Student: The target is a YopX family protein from Bacillus: MNTAYRVWDGEQMHYWDDKGISLEIKGIEWVLWRDDGDGGRVKIAESHEEDTALMWGAGVKDKNRKEIYVADIAGGERYNYRWFNVLIKFGEYEQDASGGEYSGSECIGFYAEAIDPEERDEFGCRVIQEYERQESLLEFTGVEVIGNAYQNPEMLGGAAE

The starting nanobody is: QVQLQESGGGLVQAGGSLRLSCTTSGFTLVIAAISWFRQAPGEEREFVGAIELIQGITDYADSVKGRFTISRDNAKNTFYLQMNSLKTEDTAVYYCAKGNKLSLSRSPESAKYWGQGTQVTVSS

Predicted structure:
């Protein structure tokens, strides 16, 4: 089982293996605690607070052996040496193993979504094919985590240049 | 260039249901979170709810919790606000909004892009 997690508290990211960190889960609610060094504990964040998030690890590591989590922003290389940034997500997505020739299969799980699906190279050609907008992390020859949506929100949700 | 556009507002009797839509266009970088606000005449804009699109985490104002649900379609450019068990105090112009942060913020000041709004009127 994958037990890796991290929590955004609105200002800092806390990881499951940080010293003194523990996560309490009650149904859909959670509380993140830190040991106070005196037998007690201090509440760091909880699910009902504004600007908090609990993120699970995807169970795979990037090329630098870093655990990949939901909300990670990563760079990835395809077999044809095209490289583009992706956002790591969990949910339903469509996977097309045919290279665009047929309708894709519906999937549920961890996947990579192109951050700039309309990106063009220096010659005006599209970097990303339609079927590459959402796909399994295994479709990349290499993945490198370069940030995440909480610490690097400027990388999402805008008009590309 | 970038736009949010609400639709689906109208007149409904108390206890009824209504579904609002928010269609996004002009965004070339992936959208990670969408919020809904409402404004009654003479009042400030009030948070209704939000969804972050990475894991589907939602947040709702206490006044609508259990009655309203935010979702999106699988085509991923339309977001919905399903409003059930409507009350006369739900009468307002409803707006969808997007800020620059992924974090679900309840503050209207955190939103950078707004739709034009759609009127919802709940009669007794």
């Amino acid at each position: 089982m994958n037990t890796a997690y991290r929590v955004w508290d609105g200002e800092q990211m806390h990881y499951w293996d940080d010293k003194g960190i523990s996560l309490e889960i009650k149904g859909i609610e959670w509380v993140l605690w830190r040991d106070d060094g005196d037998g007690g504990r201090v509440k760091i964040a909880e699910s009902h607070e504004e600007d908090t998030a609990l993120m699970w690890g995807a169970g795979v590591k990037d090329k630098n052996r870093k655990e990949i989590y939901v909300a990670d922003i990563a760079g990835g290389e395809r077999y044809n040496y095209r490289w583009f940034n992706v956002l790591i997500k969990f949910g339903e997505y469509e996977q097309d193993a045919s290279g665009g020739e047929y309708s894709g299969s519906e999937c549920i799980g961890f996947y990579a979504e192109a951050i700039d699906p309309e990106e063009r190279d220096e010659f005006g050609c599209r970097v990303i094919q339609e079927y590459e907008r959402q796909e399994s992390l295994l479709e990349f020859t290499g993945v490198e985590v370069i940030g995440n949506a909480y610490q690097n929100p400027e990388m999402l949700g805008g008009a590309a240049e | 260039q970038v736009q949010l556009q609400e639709s689906g507002g109208g007149l409904v009797q108390a206890g009824g249901s209504l579904r609002l839509s928010c269609t996004t266009s002009g965004f070339t970088l992936v959208i990670a979170a969408i919020s809904w606000f409402r404004q009654a005449p003479g009042e400030e804009r009030e948070f209704v709810g939000a969804i972050e699109l990475i894991q589907g985490i939602t947040d709702y104002a206490d006044s609508v919790k259990g009655r309203f649900t935010i979702s999106r379609d699988n085509a991923k450019n339309t977001f919905y606000l399903q409003m059930n068990s409507l009350k006369t105090e739900d009468t307002a112009v409803y707006y969808c909004a997007k800020g620059n942060k992924l974090s679900l913020s309840r503050s209207p000041e955190s939103a950078k892009y707004w739709g034009q709004g759609t009127q919802v009127t709940v009669s007794s």

All structures here are computed, so every effect on binding is a prediction, not a measurement. What does the binder's Ala32Leu/Ser105Asp/Arg106Ile do in round one?

Tutor: It ranks lower, so the starting design stays. Ala32 grazed target Leu156, while Ser105 and the Arg106 backbone hydrogen-bonded to target Glu50. Asp105 might repel that glutamate, but the variant cannot be placed reliably, and no single substitution can be blamed.

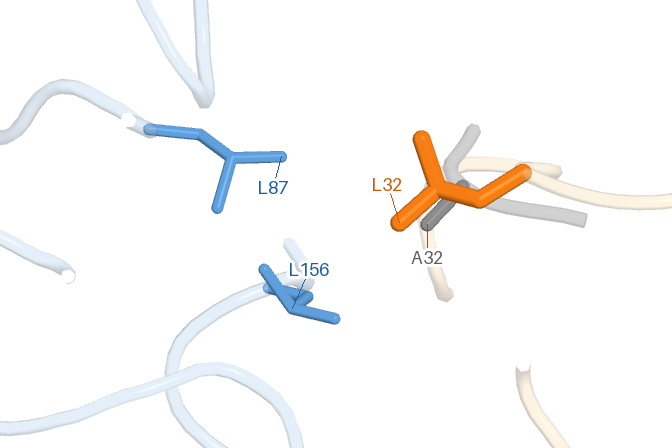
Ala32Leu near target Leu87 and Leu156, with the old side chain gray, the new one orange and target residues blue. These views use one predicted model apiece and draw its polar contacts as dashes; the text follows the consensus of the predictions, so the two can differ.

Student: What about Ile31Val?

Tutor: It is predicted to boost binding and becomes the running best. In CDR1, Ile31 only brushed target Gly157, whereas valine rests against target Leu87 and Leu156. The pose shifts: binder Leu29 loses contacts, but Val30 gains target Leu87 and Lys89, and binder Ser110 hydrogen-bonds to target Glu50. The smaller side chain may let the loop settle differently.

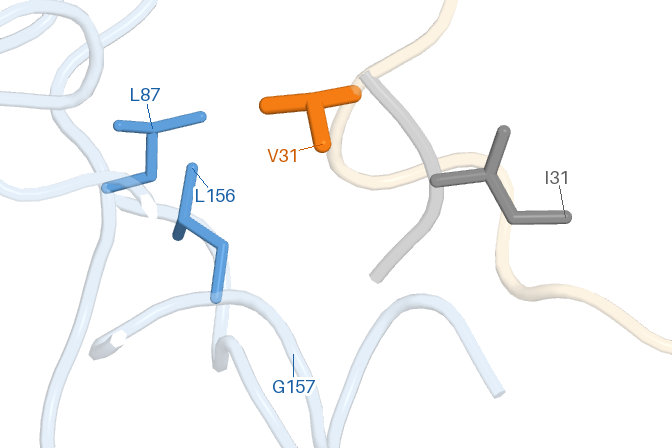
Ile31Val with target Leu87, Leu156 and Gly157.

Student: And Leu53Gly/Gly56Gln/Ser105Arg?

Tutor: That ranks far lower and is dropped. In CDR2, the Leu53 backbone bonded to target Lys89 and Gly56 skimmed target Phe90; in CDR3, Ser105 bonded to target Glu50. With no trustworthy new pose, a loosened loop or crowding is only a guess.

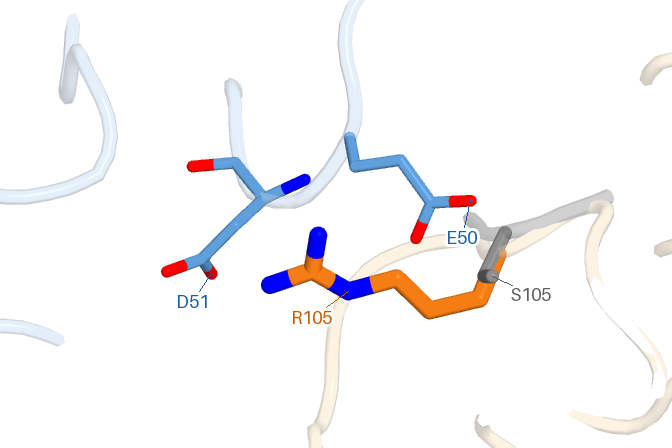
Ser105Arg laid onto the earlier pose, beside target Glu50 and Asp51.

Student: How does Val30Phe fare?

Tutor: Predicted binding hardly changes, so valine stays. Phenylalanine keeps the backbone hydrogen bond to target Lys89 but gives up packing against target Leu87, Glu113 and Ile115. New contacts from binder Ile54 to target Val70 and Lys89 may compensate.

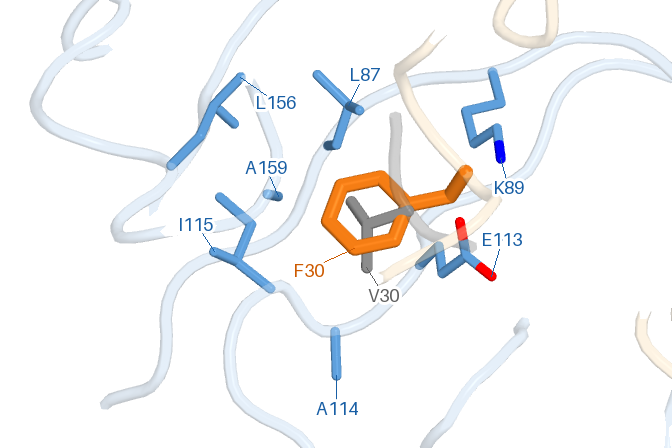
Val30Phe among target Leu87, Lys89, Glu113 and Ile115.

Student: And Val30Leu?

Tutor: The modelled interface improves, and Leu30 is carried forward. Like valine, it touches target Leu87, Glu113 and Ile115 and bonds to Lys89, though binder Val31 loses target Leu87. Leucine's extra reach may fill this largely nonpolar patch more snugly, in a way a rigid ring cannot.

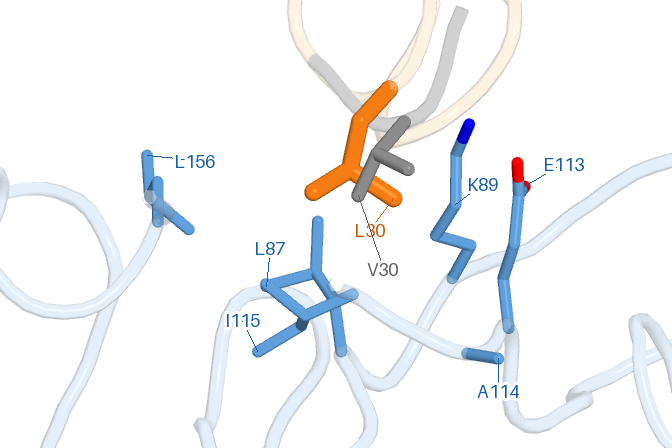
Val30Leu among target Leu87, Lys89, Glu113 and Ile115.

Student: What happens with Leu30Ile?

Tutor: It is predicted to weaken binding, so leucine remains. The residue keeps the same partners, and binder Ile54 even gains target Tyr150, so contacts alone don't explain it. Perhaps branching next to the backbone, which isoleucine shares with valine, fits less well.

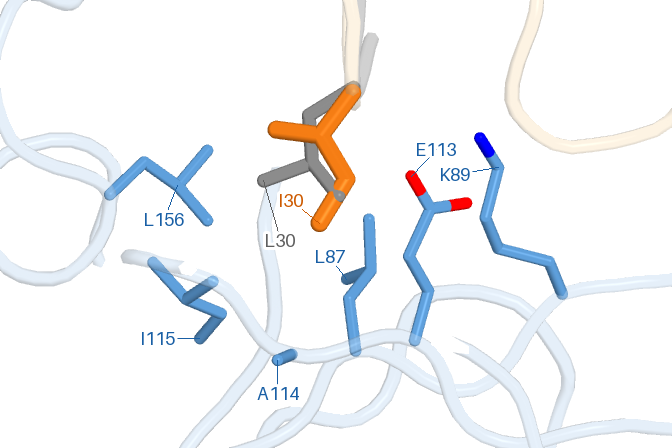
Leu30Ile among target Leu87, Lys89, Glu113 and Ile115.

Student: What does Leu102Val do in CDR3?

Tutor: It ranks about level and is not kept. Leucine lay against target Ala149 and Tyr150; the shorter valine reaches only Tyr150. Binder Ser103 meanwhile moves its hydrogen bond from the backbone of target Thr52 to Asp51.

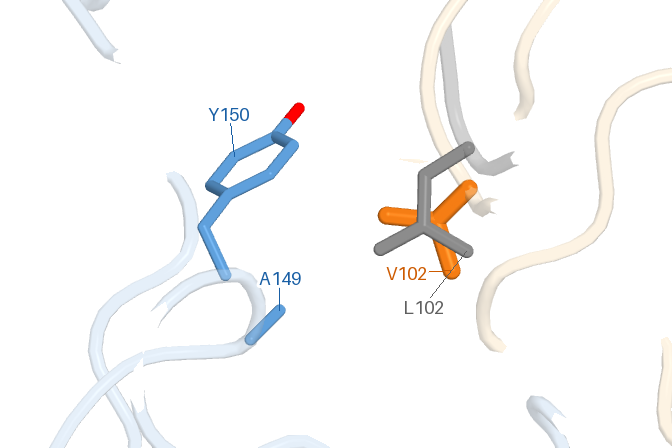
Leu102Val beside target Ala149 and Tyr150.

Student: And Gly56Ser/Ser103Thr?

Tutor: The pair is predicted to strengthen binding and joins the running best. Where glycine merely skimmed target Phe90, serine offers a hydroxyl that bonds to its backbone. Thr103 loses serine's bond to target Thr52 but, with an added methyl, nestles against Thr52 and Tyr150 as well as Asp51. Either substitution, or both, could be responsible.

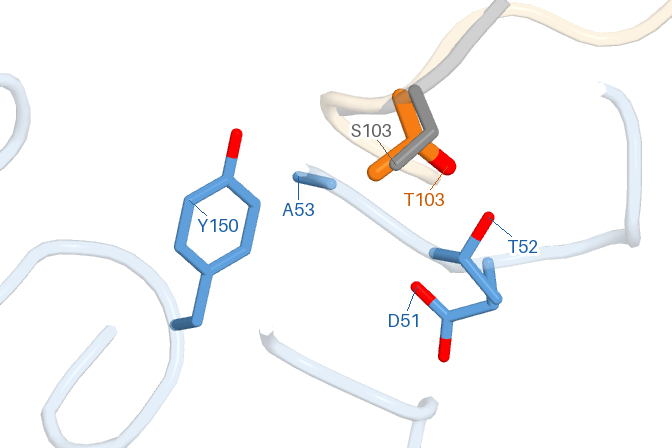
Ser103Thr with target Asp51, Thr52 and Tyr150.

Student: How about Thr28Ser/Lys112Asp?

Tutor: The ranking barely moves, and neither is adopted. Residue 28 touches target Ala159 either way, and residue 112 has no lasting target contact with either charge. Binder Val31 and Leu102 gain target Ala159 and Ala160 respectively, without evident benefit.

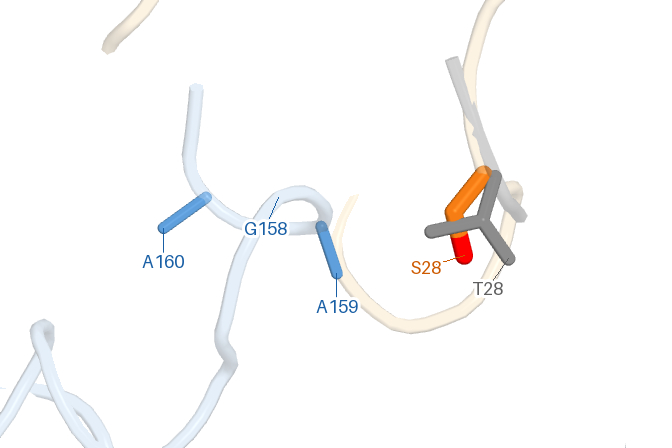
Thr28Ser near target Gly158, Ala159 and Ala160.

Student: And Thr28Ser alone?

Tutor: Predicted binding is essentially unchanged, so Thr28 stays. Serine still meets target Ala159, which binder Val31 again picks up. Threonine's methyl seems dispensable here.

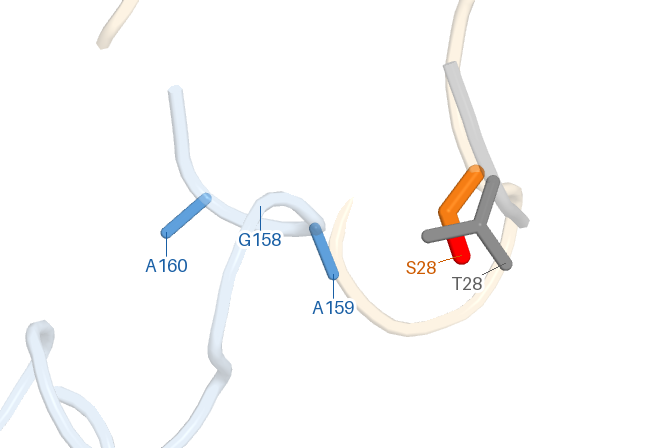
Thr28Ser on its own, near target Gly158, Ala159 and Ala160.

Student: What comes of Lys101Arg?

Tutor: The modelled interface deteriorates, and lysine is retained. Both residues lean on target Asp51 and form a salt bridge with it, so the contacts leave the loss unexplained.

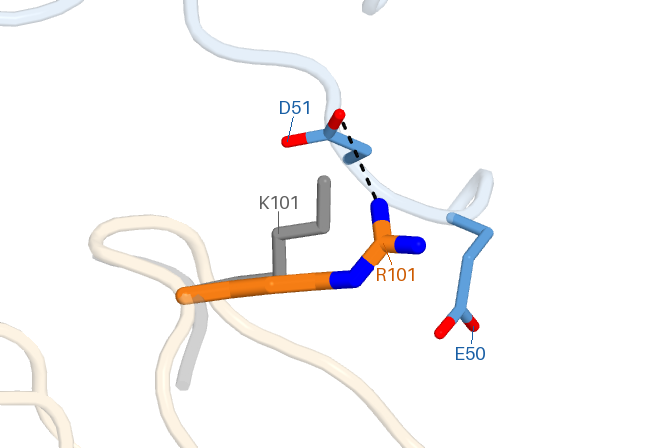
Lys101Arg beside target Glu50 and Asp51.

Student: And Leu29Glu/Arg106Tyr/Ser107Phe?

Tutor: This round is predicted to diminish binding and is set aside. The old residues made only glancing contacts, as Glu29 still does. Tyr106 now meets target His48, Phe107 meets target Glu50, and both backbones bond to Glu50. However, binder Leu30 loses target Leu87 and its bond to Lys89 while gaining Leu156, and binder Thr28 loses target Ala159. The CDR1 losses may outweigh the CDR3 gains.

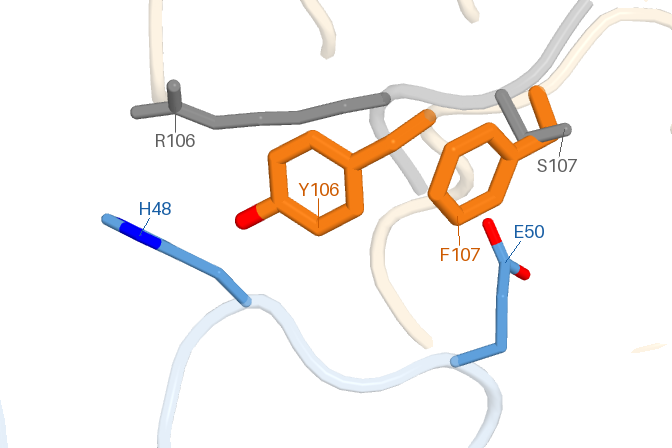
Arg106Tyr/Ser107Phe with target His48 and Glu50.

Student: What about Leu53Trp/Gln55Trp/Ser110Arg?

Tutor: It is predicted to weaken binding greatly, so the running best stands. Leu53 bonded to target Lys89 and Ser110 to target Glu50, while Gln55 bonded to the backbone of target Leu54 and lay against Met55 and Val70. No dependable pose emerges; the bulkier side chains may simply not fit.

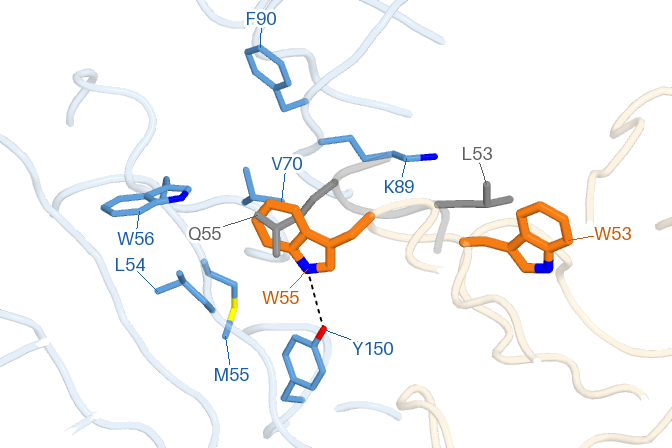
Leu53Trp/Gln55Trp near target Leu54, Met55, Val70 and Lys89.

Student: And Gln55Ile/Lys101Tyr/Thr103Leu?

Tutor: That ranks far lower and is discarded. Isoleucine cannot make glutamine's side-chain bond to target Leu54, tyrosine cannot form the salt bridge to target Asp51, and leucine replaces a small polar residue beside target Asp51, Thr52 and Tyr150. Lost polar pairing is plausible, but there is no reliable pose to confirm it.

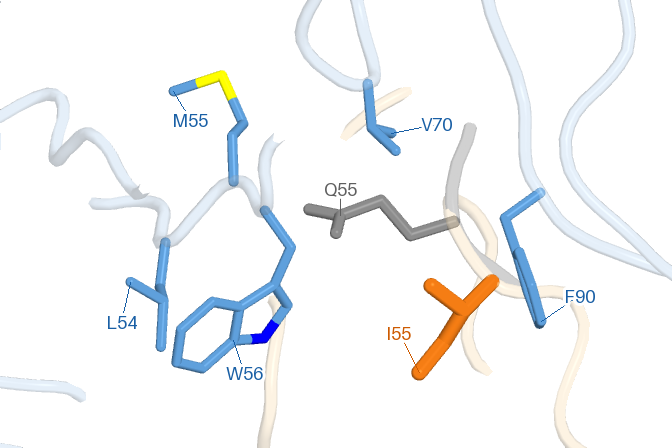
Gln55Ile near target Leu54, Met55 and Val70.

Student: How does Ala32Gly/Gly99Ser/Lys101Arg turn out?

Tutor: It ranks higher, and all three are carried forward. Positions 32 and 99 have no stable target contact before or after, and Arg101 keeps the salt bridge to target Asp51. Binder Asn100 gains packing and a backbone hydrogen bond with target Glu161, and binder Val31 trades target Leu156 for Ala159. Binder Thr103 and Ser110 lose target Tyr150 and Glu50 respectively. Since Lys101Arg alone ranks lower, one or both companions probably help, perhaps by reshaping the loops.

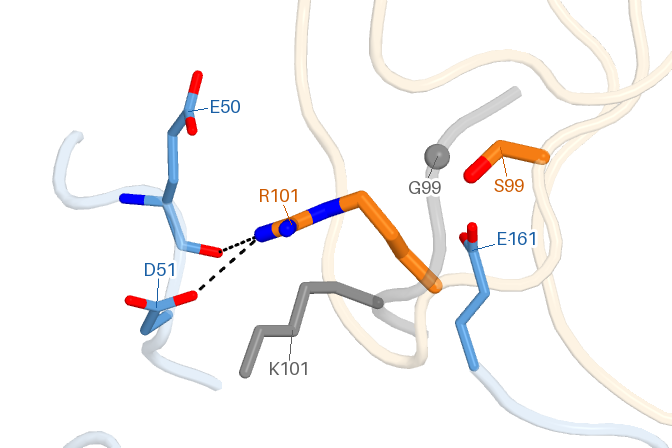
Gly99Ser/Lys101Arg with target Glu50, Asp51 and Glu161.

Student: And Val31Phe/Leu104Lys?

Tutor: It ranks about the same and is not taken up. Phe31 adds target Leu156 to valine's partners, Ala159 and Ala160, while residue 104 still only grazes the target near Glu50. Binder Leu102 and Thr103 gain contacts, but Thr28 and Leu30 lose target Ala159, so the changes may cancel.

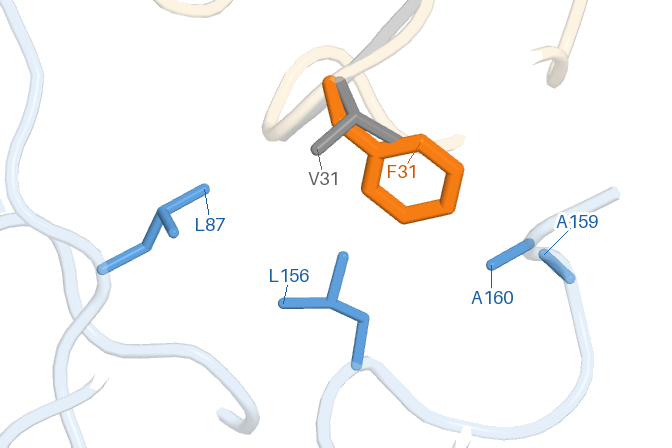
Val31Phe among target Leu87, Leu156, Ala159 and Ala160.

Student: Which design is best overall?

Tutor: The one carrying Val30Leu/Ile31Val/Ala32Gly/Gly56Ser/Gly99Ser/Lys101Arg/Ser103Thr. It ranks far higher than the start, and its interface is modelled with confidence. Its sequence is: QVQLQESGGGLVQAGGSLRLSCTTSGFTLLVGAISWFRQAPGEEREFVGAIELIQSITDYADSVKGRFTISRDNAKNTFYLQMNSLKTEDTAVYYCAKSNRLTLSRSPESAKYWGQGTQVTVSS

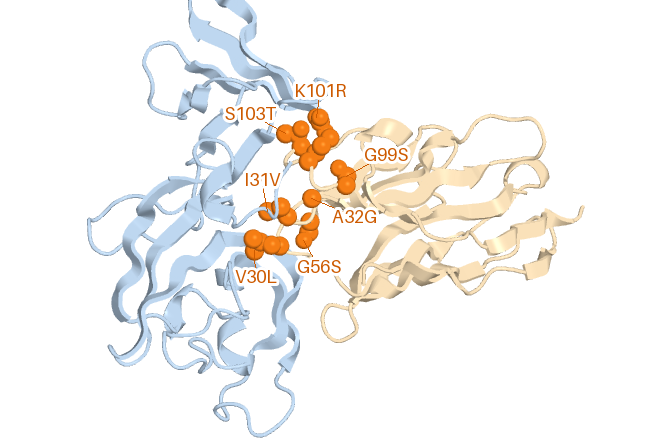
The final complex, with the target pale blue, the binder pale orange and side chains that differ from the start as orange spheres.

Student: So what does this target want from a binder?

Tutor: In CDR1, the predictions favor leucine at 30, against target Leu87, Glu113 and Ile115, with its backbone bonded to Lys89. At 31 they prefer valine to isoleucine, and phenylalanine appears tolerated.

In CDR2, they favor a design with nonpolar Ile54 on target Ala71 and Leu87, and polar Gln55 and Ser56 bonding to the target's backbone at Leu54 and Phe90.

In CDR3, the favored arrangement faces target Asp51 with a positive residue at 101 and a small polar one at 103. It also has leucine or valine at 102 on target Tyr150, Ser105 bonding to target Glu50, and the Asn100 backbone paired with target Glu161.

The predictions disfavor combinations that put large rings into CDR2, remove those polar partners, or gain CDR3 contacts at the expense of binder Leu30. Even a conservative substitution such as Lys101Arg needs judging together with its neighbors.